# Editing a nanobody against an MmcQ/YjbR family protein

A phenylalanine projects from a helix of the MmcQ/YjbR family DNA-binding protein of Carnobacterium, offering a binder a broad, nonpolar ring. Two glutamates and an asparagine lie earlier along the same helix. The binder designed against this mixed surface is a nanobody (VHH).

Target sequence: MKPEYQWIEKLIATLPGAEIVYKDAWQAFTFLIGGKIFAILGTSTGENLLTIKGDPARNEELKELYSDIIPGYHVNKTHWISAKLASPEIPQALLENSLEAAYFLVLGKLPKKVRAQFETEKD

Starting nanobody: QLQLVESGGGLVQAGGSLRLSCTASGSKGRMGWFRQGPGKEREFVAYIRISTGTTYYADSVKGRFTISRDNAKNTLYLQMNSLKSEDTAVYYCAAPDASGPKTLVWGKGTRVTVSS

Predicted complex (target, then binder):
Amino acid sequence: MKPEYQWIEKLIATLPGAEIVYKDAWQAFTFLIGGKIFAILGTSTGENLLTIKGDPARNEELKELYSDIIPGYHVNKTHWISAKLASPEIPQALLENSLEAAYFLVLGKLPKKVRAQFETEKD
Amino acid sequence: QLQLVESGGGLVQAGGSLRLSCTASGSKGRMGWFRQGPGKEREFVAYIRISTGTTYYADSVKGRFTISRDNAKNTLYLQMNSLKSEDTAVYYCAAPDASGPKTLVWGKGTRVTVSS
């Protein structure tokens, strides 16, 4: 991952159970929780696109506010957005919030059997 | 070891308000609320990043619920306003285990019932 985007790897490392898997066929880093992808960092276009799962209403709001946030590239366009990482208009803190939100959204819907792999319940 | 204790659940009429609390000694990183309604899968409600106070809300609760934290008391809150019957659920507090493997710790939950 390019040095200027290593903050993504560092952020994902702080999310319990989150994994990073490079997909050669996609030329992309995939970010997973419980085997489900919540974000994708594409590297093939010469412009790094960060594709993030999100709530539909928030996704529409972000696309209206930022020209460099577009409908999800090669994914469901209602539940995913794509952000141009080189954009001067998109704050990094917004992308961090979006990545965290994607993680929690997917985490919340995981089957109990899958969640048990990285959960501890209090007695 | 991280310990999470929820409280503040109860019976409330639609349109009413409740405030949930979660005491979370030793917690850092991100804390969140999840809920599980009758016959439903668990779903995300809201989270807060402790270091910055940055928050996020699921679409279903945005504008009605407010997550906050009192760092001096190590207590996470969920203020729930304009409650609907669809908000009926067991509400769980969750936080990462700061001392062990990268795992999540969940509380036992507190029940909220919204009557019409």
């Amino acid at each position: 991952m390019k040095p200027e985007y290593q903050w993504i790897e560092k952020l994902i490392a702080t999310l319990p159970g989150a994994e990073i898997v490079y997909k050669d066929a996609w030329q992309a880093f995939t970010f997973l929780i419980g085997g489900k992808i919540f974000a994708i960092l594409g590297t093939s276009t010469g412009e790094n696109l960060l594709t993030i799962k999100g709530d539909p209403a928030r996704n529409e709001e972000l696309k209206e506010l930022y020209s460099d946030i577009i409908p999800g590239y090669h994914v469901n366009k209602t539940h995913w957005i794509s952000a141009k990482l080189a954009s001067p208009e998109i704050p990094q803190a917004l992308l961090e919030n979006s990545l965290e939100a994607a993680y929690f959204l997917v985490l919340g819907k995981l089957p109990k059997k899958v969640r048990a792999q990285f959960e501890t319940e209090k007695d | 070891q991280l310990q999470l204790v929820e409280s503040g659940g109860g019976l409330v009429q639609a349109g009413g308000s409740l405030r949930l609390s979660c005491t979370a000694s030793g917690s850092k990183g991100r804390m969140g609320w999840f809920r599980q309604g009758p016959g439903k899968e668990r779903e995300f409600v809201a989270y807060i990043r402790i270091s910055t106070g940055t928050t996020y809300y699921a679409d279903s609760v945005k504008g009605r619920f407010t997550i906050s934290r009192d760092n001096a008391k190590n207590t996470l809150y969920l203020q729930m306003n304009s409650l609907k019957s669809e908000d009926t659920a067991v509400y769980y507090c969750a936080a990462p285990d700061a001392s062990g493997p990268k795992t999540l710790v969940w509380g036992k939950g507190t029940r909220v019932t919204v009557s019409s």

All structures and outcomes here are computed predictions, untested by experiment. Residues are numbered sequentially along each chain, not by an antibody scheme.

In the starting model, binder Arg30, Phe34, Phe44 and Tyr47 surround the target's phenylalanine, Phe104. Binder Arg49, in the CDR2 loop, pairs with target Glu96 and Glu100, while the CDR3 loop reaches target Pro16 and the target's C-terminal stretch. Each trial edits the best design so far, called the current lead, and is judged against it.

## Trial 1: P96Y and K102I

With P96Y and K102I, both in CDR3, predicted affinity is far lower. Binder Tyr96 keeps proline's contact with target Pro16 and adds target Phe104. However, binder Lys102 hydrogen bonds to the backbone of target Ala13 and Gly17, whereas Ile102 only grazes target Pro16. The lost bonds may outweigh the added packing, or the larger ring may disturb the loop. The starting design remains the current lead.

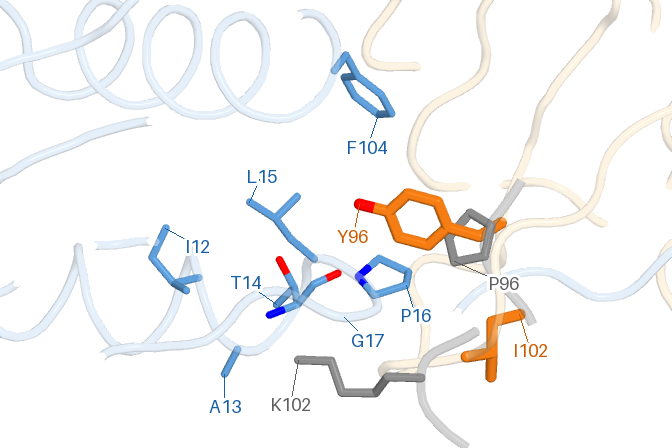
K102I and P96Y near target Ala13, Pro16, Gly17 and Phe104, with old side chains gray, new ones orange and target residues blue. Dashes in these pictures mark polar contacts in a single prediction; some don't hold up in repeat predictions, and the text doesn't count them.

## Trial 2: R30S and T54N

The variant carrying R30S and T54N scores below the current lead. In CDR1, binder Arg30 forms a salt bridge with target Glu100, hydrogen bonds to Thr14 and lies against Leu15 and Phe104. Serine hydrogen bonds to Glu100 and still meets Phe104, but loses the rest. In CDR2, Asn54 makes weaker contact with target Asn97 than threonine does. Thinner packing at either position could explain the decline.

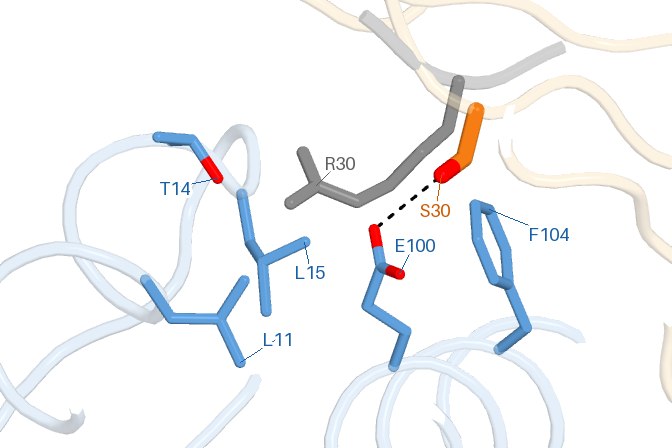
R30S beside target Thr14, Leu15, Glu100 and Phe104.

## Trial 3: R30Y and K102E

R30Y with K102E gives a poorer predicted binder. Binder Tyr30 preserves the packing against target Leu15 and Phe104, without arginine's polar bonds. Binder Glu102 reverses the lysine's charge and gives up its bonds to the target backbone, only skimming target Pro16 and Phe118. Both edits remove contacts and supply little in return, so either may contribute.

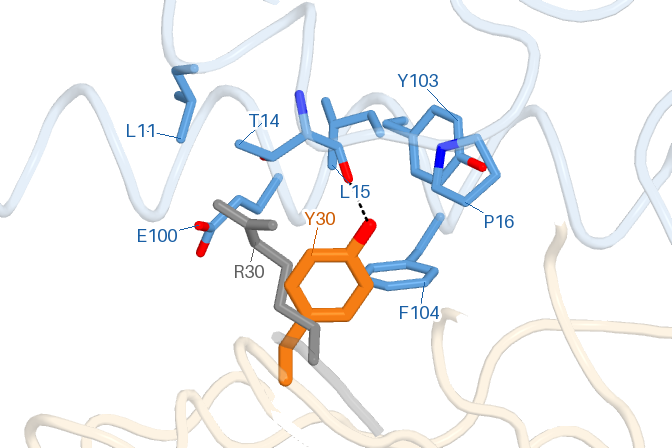
R30Y among target Leu15, Glu100, Tyr103 and Phe104.

## Trial 4: R30I and K102P

Computed binding goes down sharply with R30I and K102P. The model cannot place this variant reliably, so its contacts are unknown. Proline lacks a backbone NH and restricts loop shape, which may be awkward where binder Lys102 pairs backbone to backbone with target Gly17. Isoleucine at binder position 30 also cannot reproduce arginine's polar bonds.

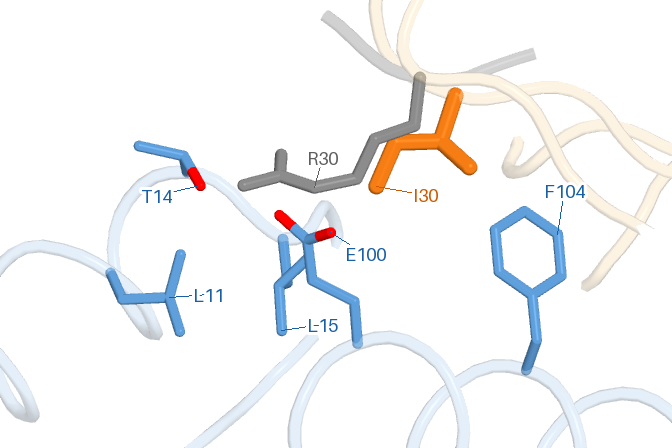
R30I with target Thr14, Leu15, Glu100 and Phe104.

## Trial 5: Y47R and V105D

After Y47R and V105D, the nanobody is predicted to bind far worse, and its pose is uncertain. Binder Tyr47, at the start of CDR2, hydrogen bonds to target Asn97 and Glu100 while resting against Ala101 and Phe104. Arginine might complement the glutamate, but is probably a poor substitute for that ring. In CDR3, aspartate adds a charge where binder Val105 only brushes target Thr120.

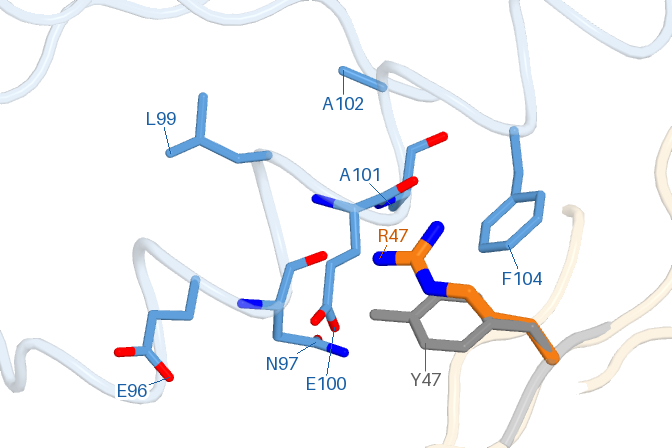
Y47R, with the variant laid onto the earlier design's pose, near target Asn97, Glu100, Ala101 and Phe104.

## Trial 6: K28T and R30L

With K28T and R30L, both in CDR1, predicted affinity is far higher. Neither lysine nor threonine at binder position 28 holds a lasting contact with the target. Binder Leu30 gives up arginine's salt bridge and hydrogen bond but still lies against target Glu100 and Phe104. Elsewhere, binder Arg49 gains packing with target Glu96, and binder Tyr56 reaches target Leu105 and moves its hydrogen bond to the backbone of target Asp55.

Leucine may fit the edge of the nonpolar patch in a way that lets neighboring contacts settle, although its effect cannot be separated from that of K28T. Both edits are carried forward in the current lead.

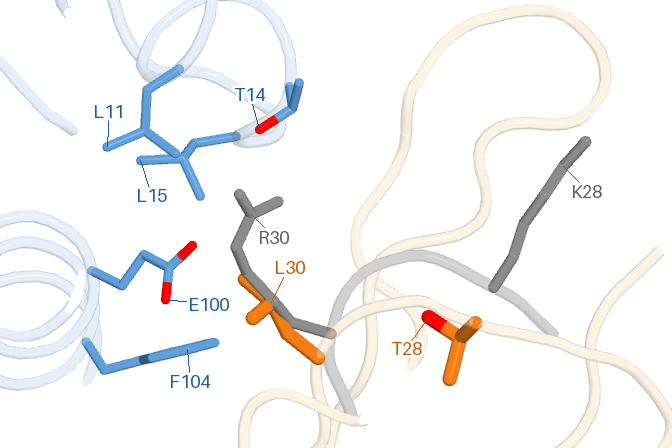
R30L and K28T, with target Thr14, Leu15, Glu100 and Phe104.

## Trial 7: D97F and K102P

D97F and K102P make a much poorer predicted binder. Binder position 97, in CDR3, has no stable target contact before or after. Replacing binder Lys102 removes its hydrogen bond to the backbone of target Ala13, and the proline instead meets target Gly17, Ile33 and Gly34. The nanobody shifts, gaining contact with target Tyr103 but losing packing against target Glu96 and Glu100. A reshaped CDR3 may be pulling it into a less favorable position.

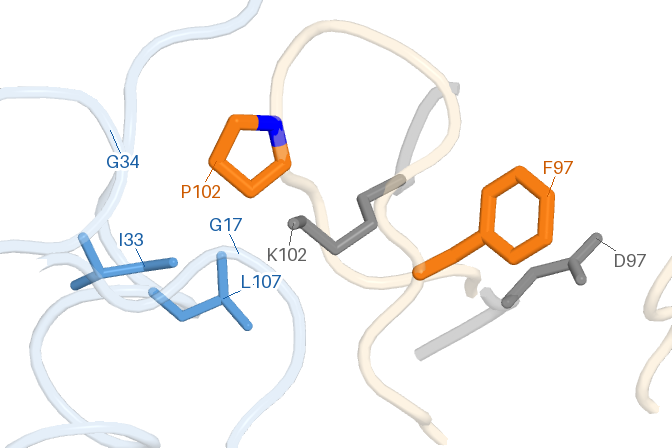
K102P and D97F, with the old binder laid onto the new pose, near target Gly17, Ile33, Gly34 and Leu107.

## Trial 8: G100P and T103V

Computed binding goes down with the CDR3 edits G100P and T103V. Binder Val103 extends threonine's contact with target Phe118 to Glu119 and Thr120, while binder position 100 has no steady partner in either form. Nearby, binder Lys102 loses its packing against target Ala13 and Thr14. Exchanging flexible glycine for proline may strain the loop, or the valine may draw it away from those residues.

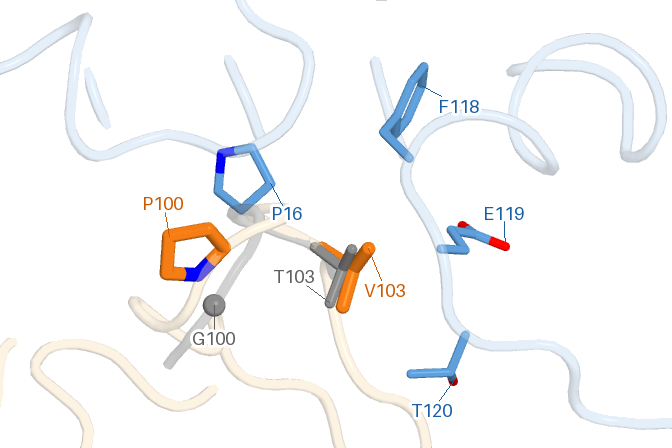
T103V and G100P, with target Pro16, Phe118, Glu119 and Thr120.

## Trial 9: T54S, P96V and D97F

Together, T54S, P96V and D97F score above the current lead. Binder Ser54 hydrogen bonds to target Asn97, which threonine simply rests against. Binder Val96 keeps the nonpolar contact with target Pro16, and binder Phe97, like the aspartate before it, has no consistent target partner. The new hydrogen bond is a plausible benefit, but the CDR3 edits could also help through loop shape. All three join the current lead.

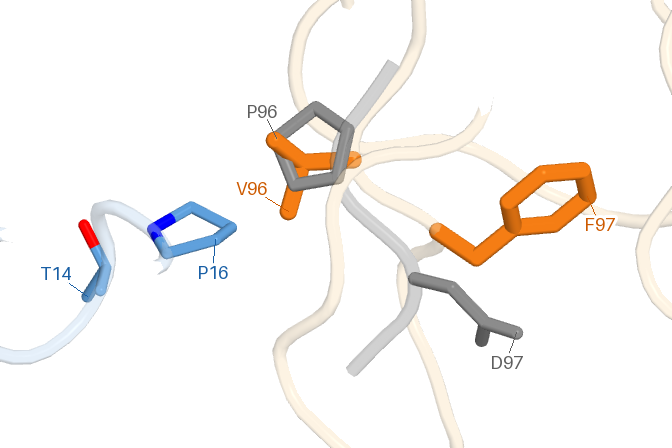
P96V and D97F, with target Thr14 and Pro16.

## Trial 10: S54L and T103S

The design with S54L and T103S is predicted to bind much worse. Binder Leu54 trades the hydrogen bond to target Asn97 for packing against Ala93 and Asn97. Binder Thr103 makes only glancing contacts in the current lead, and serine there gains a hydrogen bond to target Thr120. One reading is that a bulky nonpolar group suits the target's asparagine poorly, though the serine's effect is not isolated.

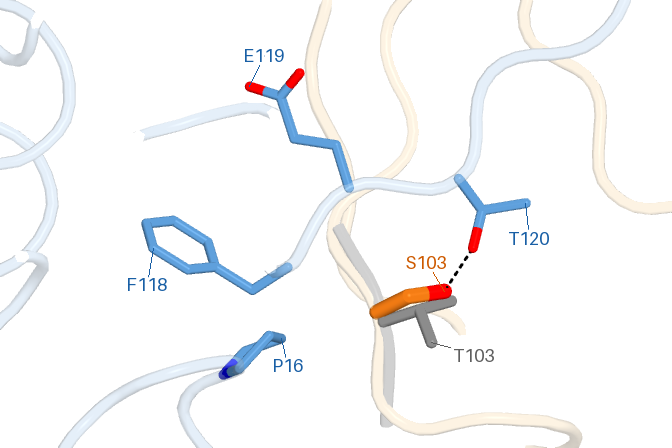
T103S beside target Pro16, Phe118, Glu119 and Thr120.

## Trial 11: L30S, R49H and T103M

Predicted affinity is far lower after L30S, R49H and T103M, and no dependable pose emerges. Serine removes the nonpolar bulk that binder Leu30 sets against target Phe104. Histidine, shorter than arginine and mostly neutral, is unlikely to sustain the salt bridges from binder position 49 to target Glu96 and Glu100. Methionine lengthens a lightly engaged CDR3 side chain. Any of these could contribute.

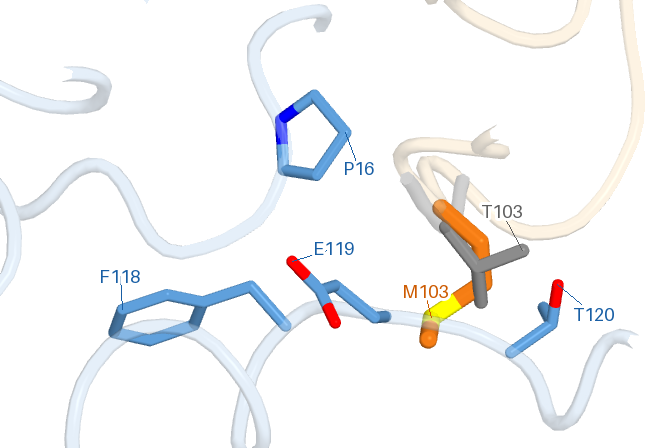
T103M with target Pro16, Phe118, Glu119 and Thr120.

## Trial 12: S54N, T103V and L104I

S54N, T103V and L104I yield a poorer predicted binder. Binder Val103 lies along target Phe118, Glu119 and Thr120. Its CDR3 neighbor Ile104 keeps leucine's contacts with target Pro16 and Leu107, adding target Tyr103 and a backbone hydrogen bond with Phe118. Meanwhile, binder Asn54 loses serine's hydrogen bond to target Asn97, and binder Leu30 leaves target Glu100. The gains around CDR3 apparently fail to offset the losses along the helix.

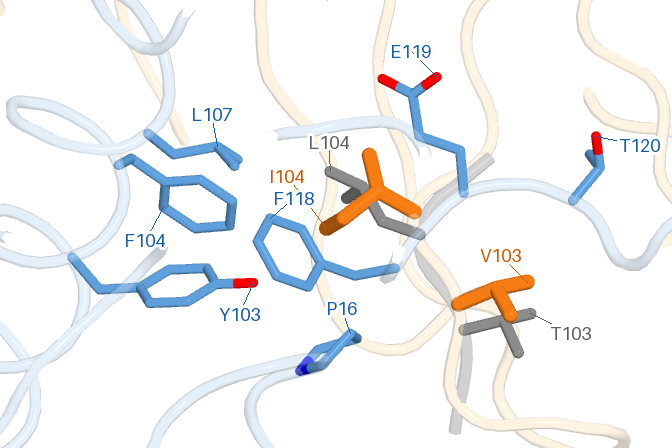
L104I and T103V among target Pro16, Tyr103, Leu107, Phe118 and Thr120.

## Trial 13: G29L, A98S and S99G

Computed binding is essentially unchanged by G29L, A98S and S99G. Binder position 29 in CDR1 and positions 98 and 99 in CDR3 make no persistent target contact before or after, which probably explains the tolerance. The edits are not carried forward.

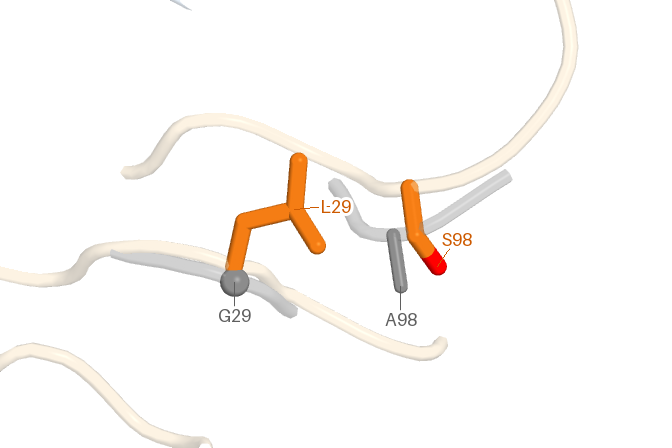
G29L and A98S, with no target residue close enough to be drawn.

## Trial 14: Y56L and L104E

The pair Y56L and L104E scores far below the current lead, and the complex cannot be modelled with confidence. Binder Tyr56, just after the CDR2 turn, spans target Arg58, Ala101 and Leu105 and hydrogen bonds to the backbone of Asp55. Leucine has neither that reach nor a hydroxyl. Glutamate puts a charge where binder Leu104 meets nonpolar target Pro16 and Leu107. Both are plausible mismatches.

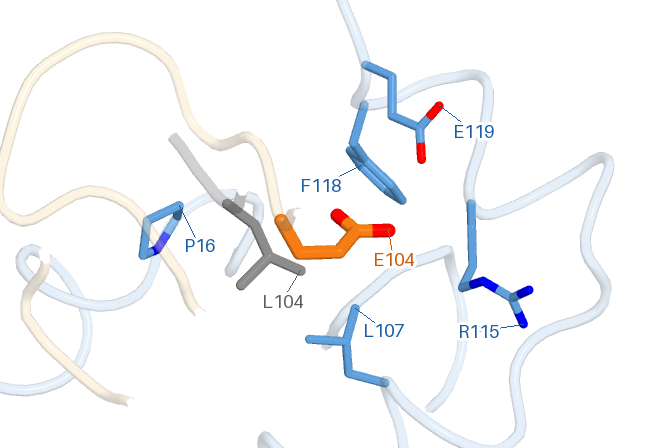
L104E with target Pro16, Leu107, Arg115 and Phe118.

## Trial 15: L30V, S54G and Y56A

Shortening three side chains with L30V, S54G and Y56A sends computed binding down steeply. Binder Val30 retains target Phe104 but loses Glu100. Binder Gly54 has no hydroxyl to offer target Asn97, and the backbone bond from binder Thr55 to that residue also disappears. Binder Ala56 reduces tyrosine's broad footprint to a faint touch on target Ala101. The combined loss of packing and hydrogen bonds is the likely cause.

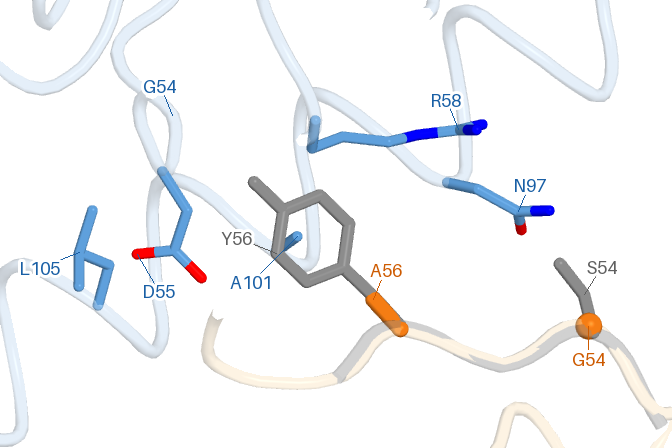
Y56A and S54G near target Asp55, Arg58, Asn97, Ala101 and Leu105.

## Trial 16: Y47A and L104I

With Y47A and L104I, the nanobody is predicted to bind worse. Binder Ala47 still meets target Phe104 but loses tyrosine's hydrogen bonds to Asn97 and Glu100. Binder Ile104 again adds target Tyr103, here with backbone bonds to target Phe118 and Thr120. As in trial 12, extra CDR3 contacts seem unable to replace those lost on the helix.

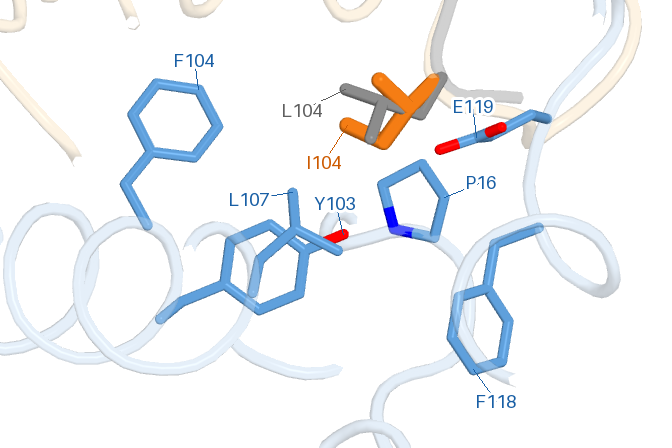
L104I among target Pro16, Tyr103, Leu107 and Phe118.

## Trial 17: V96Y and L104F

V96Y with L104F is a far poorer predicted binder. Binder Tyr96 touches target Pro16, as valine does. The binder's new phenylalanine adds packing against target Tyr103 and Phe104 and backbone bonds with Phe118 and Thr120. Across the interface, binder Arg49 loses its salt bridge to target Glu96 and gains a hydrogen bond to target Thr14. Two larger rings may therefore improve local contact while displacing a useful charge pair.

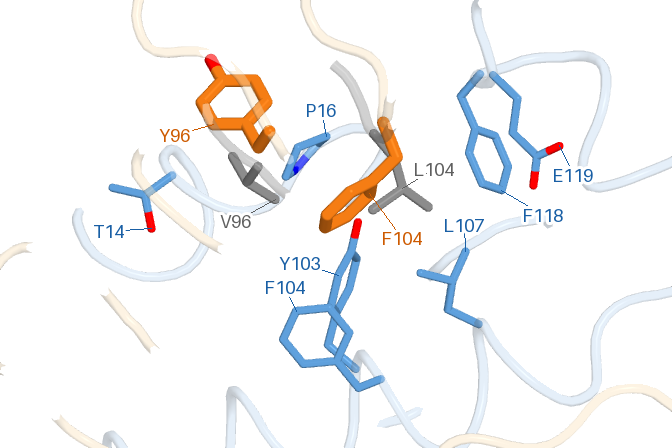
L104F and V96Y near target Pro16, Tyr103, Phe104, Leu107 and Phe118.

## Trial 18: Y47H, R49H and Y56H

Predicted affinity is much lower with Y47H, R49H and Y56H. Binder His47 keeps most of tyrosine's contacts but loses the bond to the backbone of target Asn97. Binder His49 hydrogen bonds to target Glu96 in place of arginine's salt bridges. Binder His56 bonds to target Arg58 and Asn97 but releases Asp55 and Leu105. Binder Ser54 and Thr55 also lose their bonds to target Asn97. The new hydrogen bonds appear to be poor replacements for arginine's charge and tyrosine's reach.

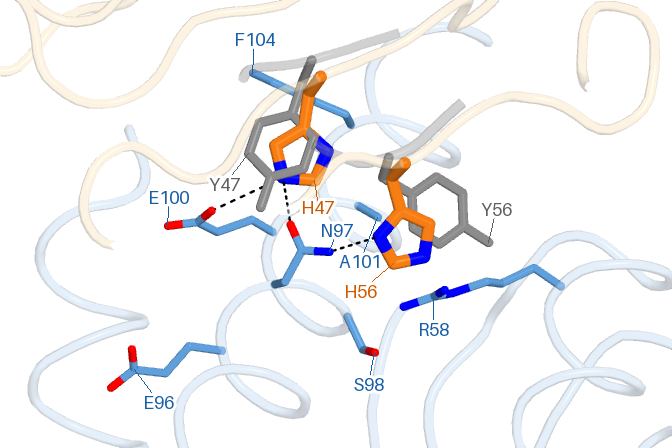
Y47H and Y56H beside target Arg58, Asn97, Glu100, Ala101 and Phe104.

## The resulting design

The best design is the one from trial 9, carrying K28T, R30L, T54S, P96V and D97F. It is predicted to bind far better than the starting nanobody, and its interface is modelled with confidence.

Final sequence: QLQLVESGGGLVQAGGSLRLSCTASGSTGLMGWFRQGPGKEREFVAYIRISTGSTYYADSVKGRFTISRDNAKNTLYLQMNSLKSEDTAVYYCAAVFASGPKTLVWGKGTRVTVSS

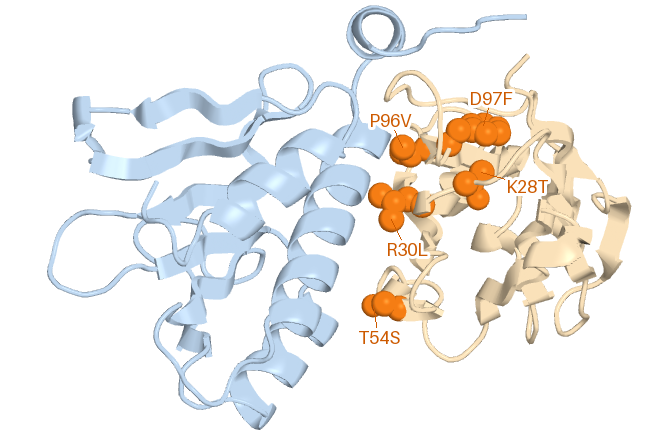
The whole final complex, with the target pale blue, the binder pale orange and side chains that differ from the start as orange spheres.

## What this target wants from a binder

The predictions favor a nonpolar rim around target Phe104, supplied by binder Leu30, Phe34, Phe44 and Tyr47, although the two framework phenylalanines are never varied. Of the residues tried at binder position 30, only leucine comes with a gain. Binder Val96 and Leu104 provide moderately sized aliphatic side chains against target Pro16.

On the polar part of the helix, the predictions favor a long, positive side chain at binder position 49 for target Glu96 and Glu100, and a small hydroxyl-bearing one at binder position 54 for target Asn97. Binder positions 47 and 56 are best served by tyrosine, which combines ring packing with hydrogen bonding.

The changes to avoid are inferred from combined edits. Predicted binding falls in every variant that replaces binder Tyr47, Arg49, Tyr56, Lys102 or Leu104, puts tyrosine at binder position 96, or adds a proline to CDR3. Lys102 has no steady target contact in the final model, so its role remains uncertain. Above all, the predictions favor preserving the contacts along the target helix from Glu96 to Leu105 over adding new ones to its C-terminal stretch.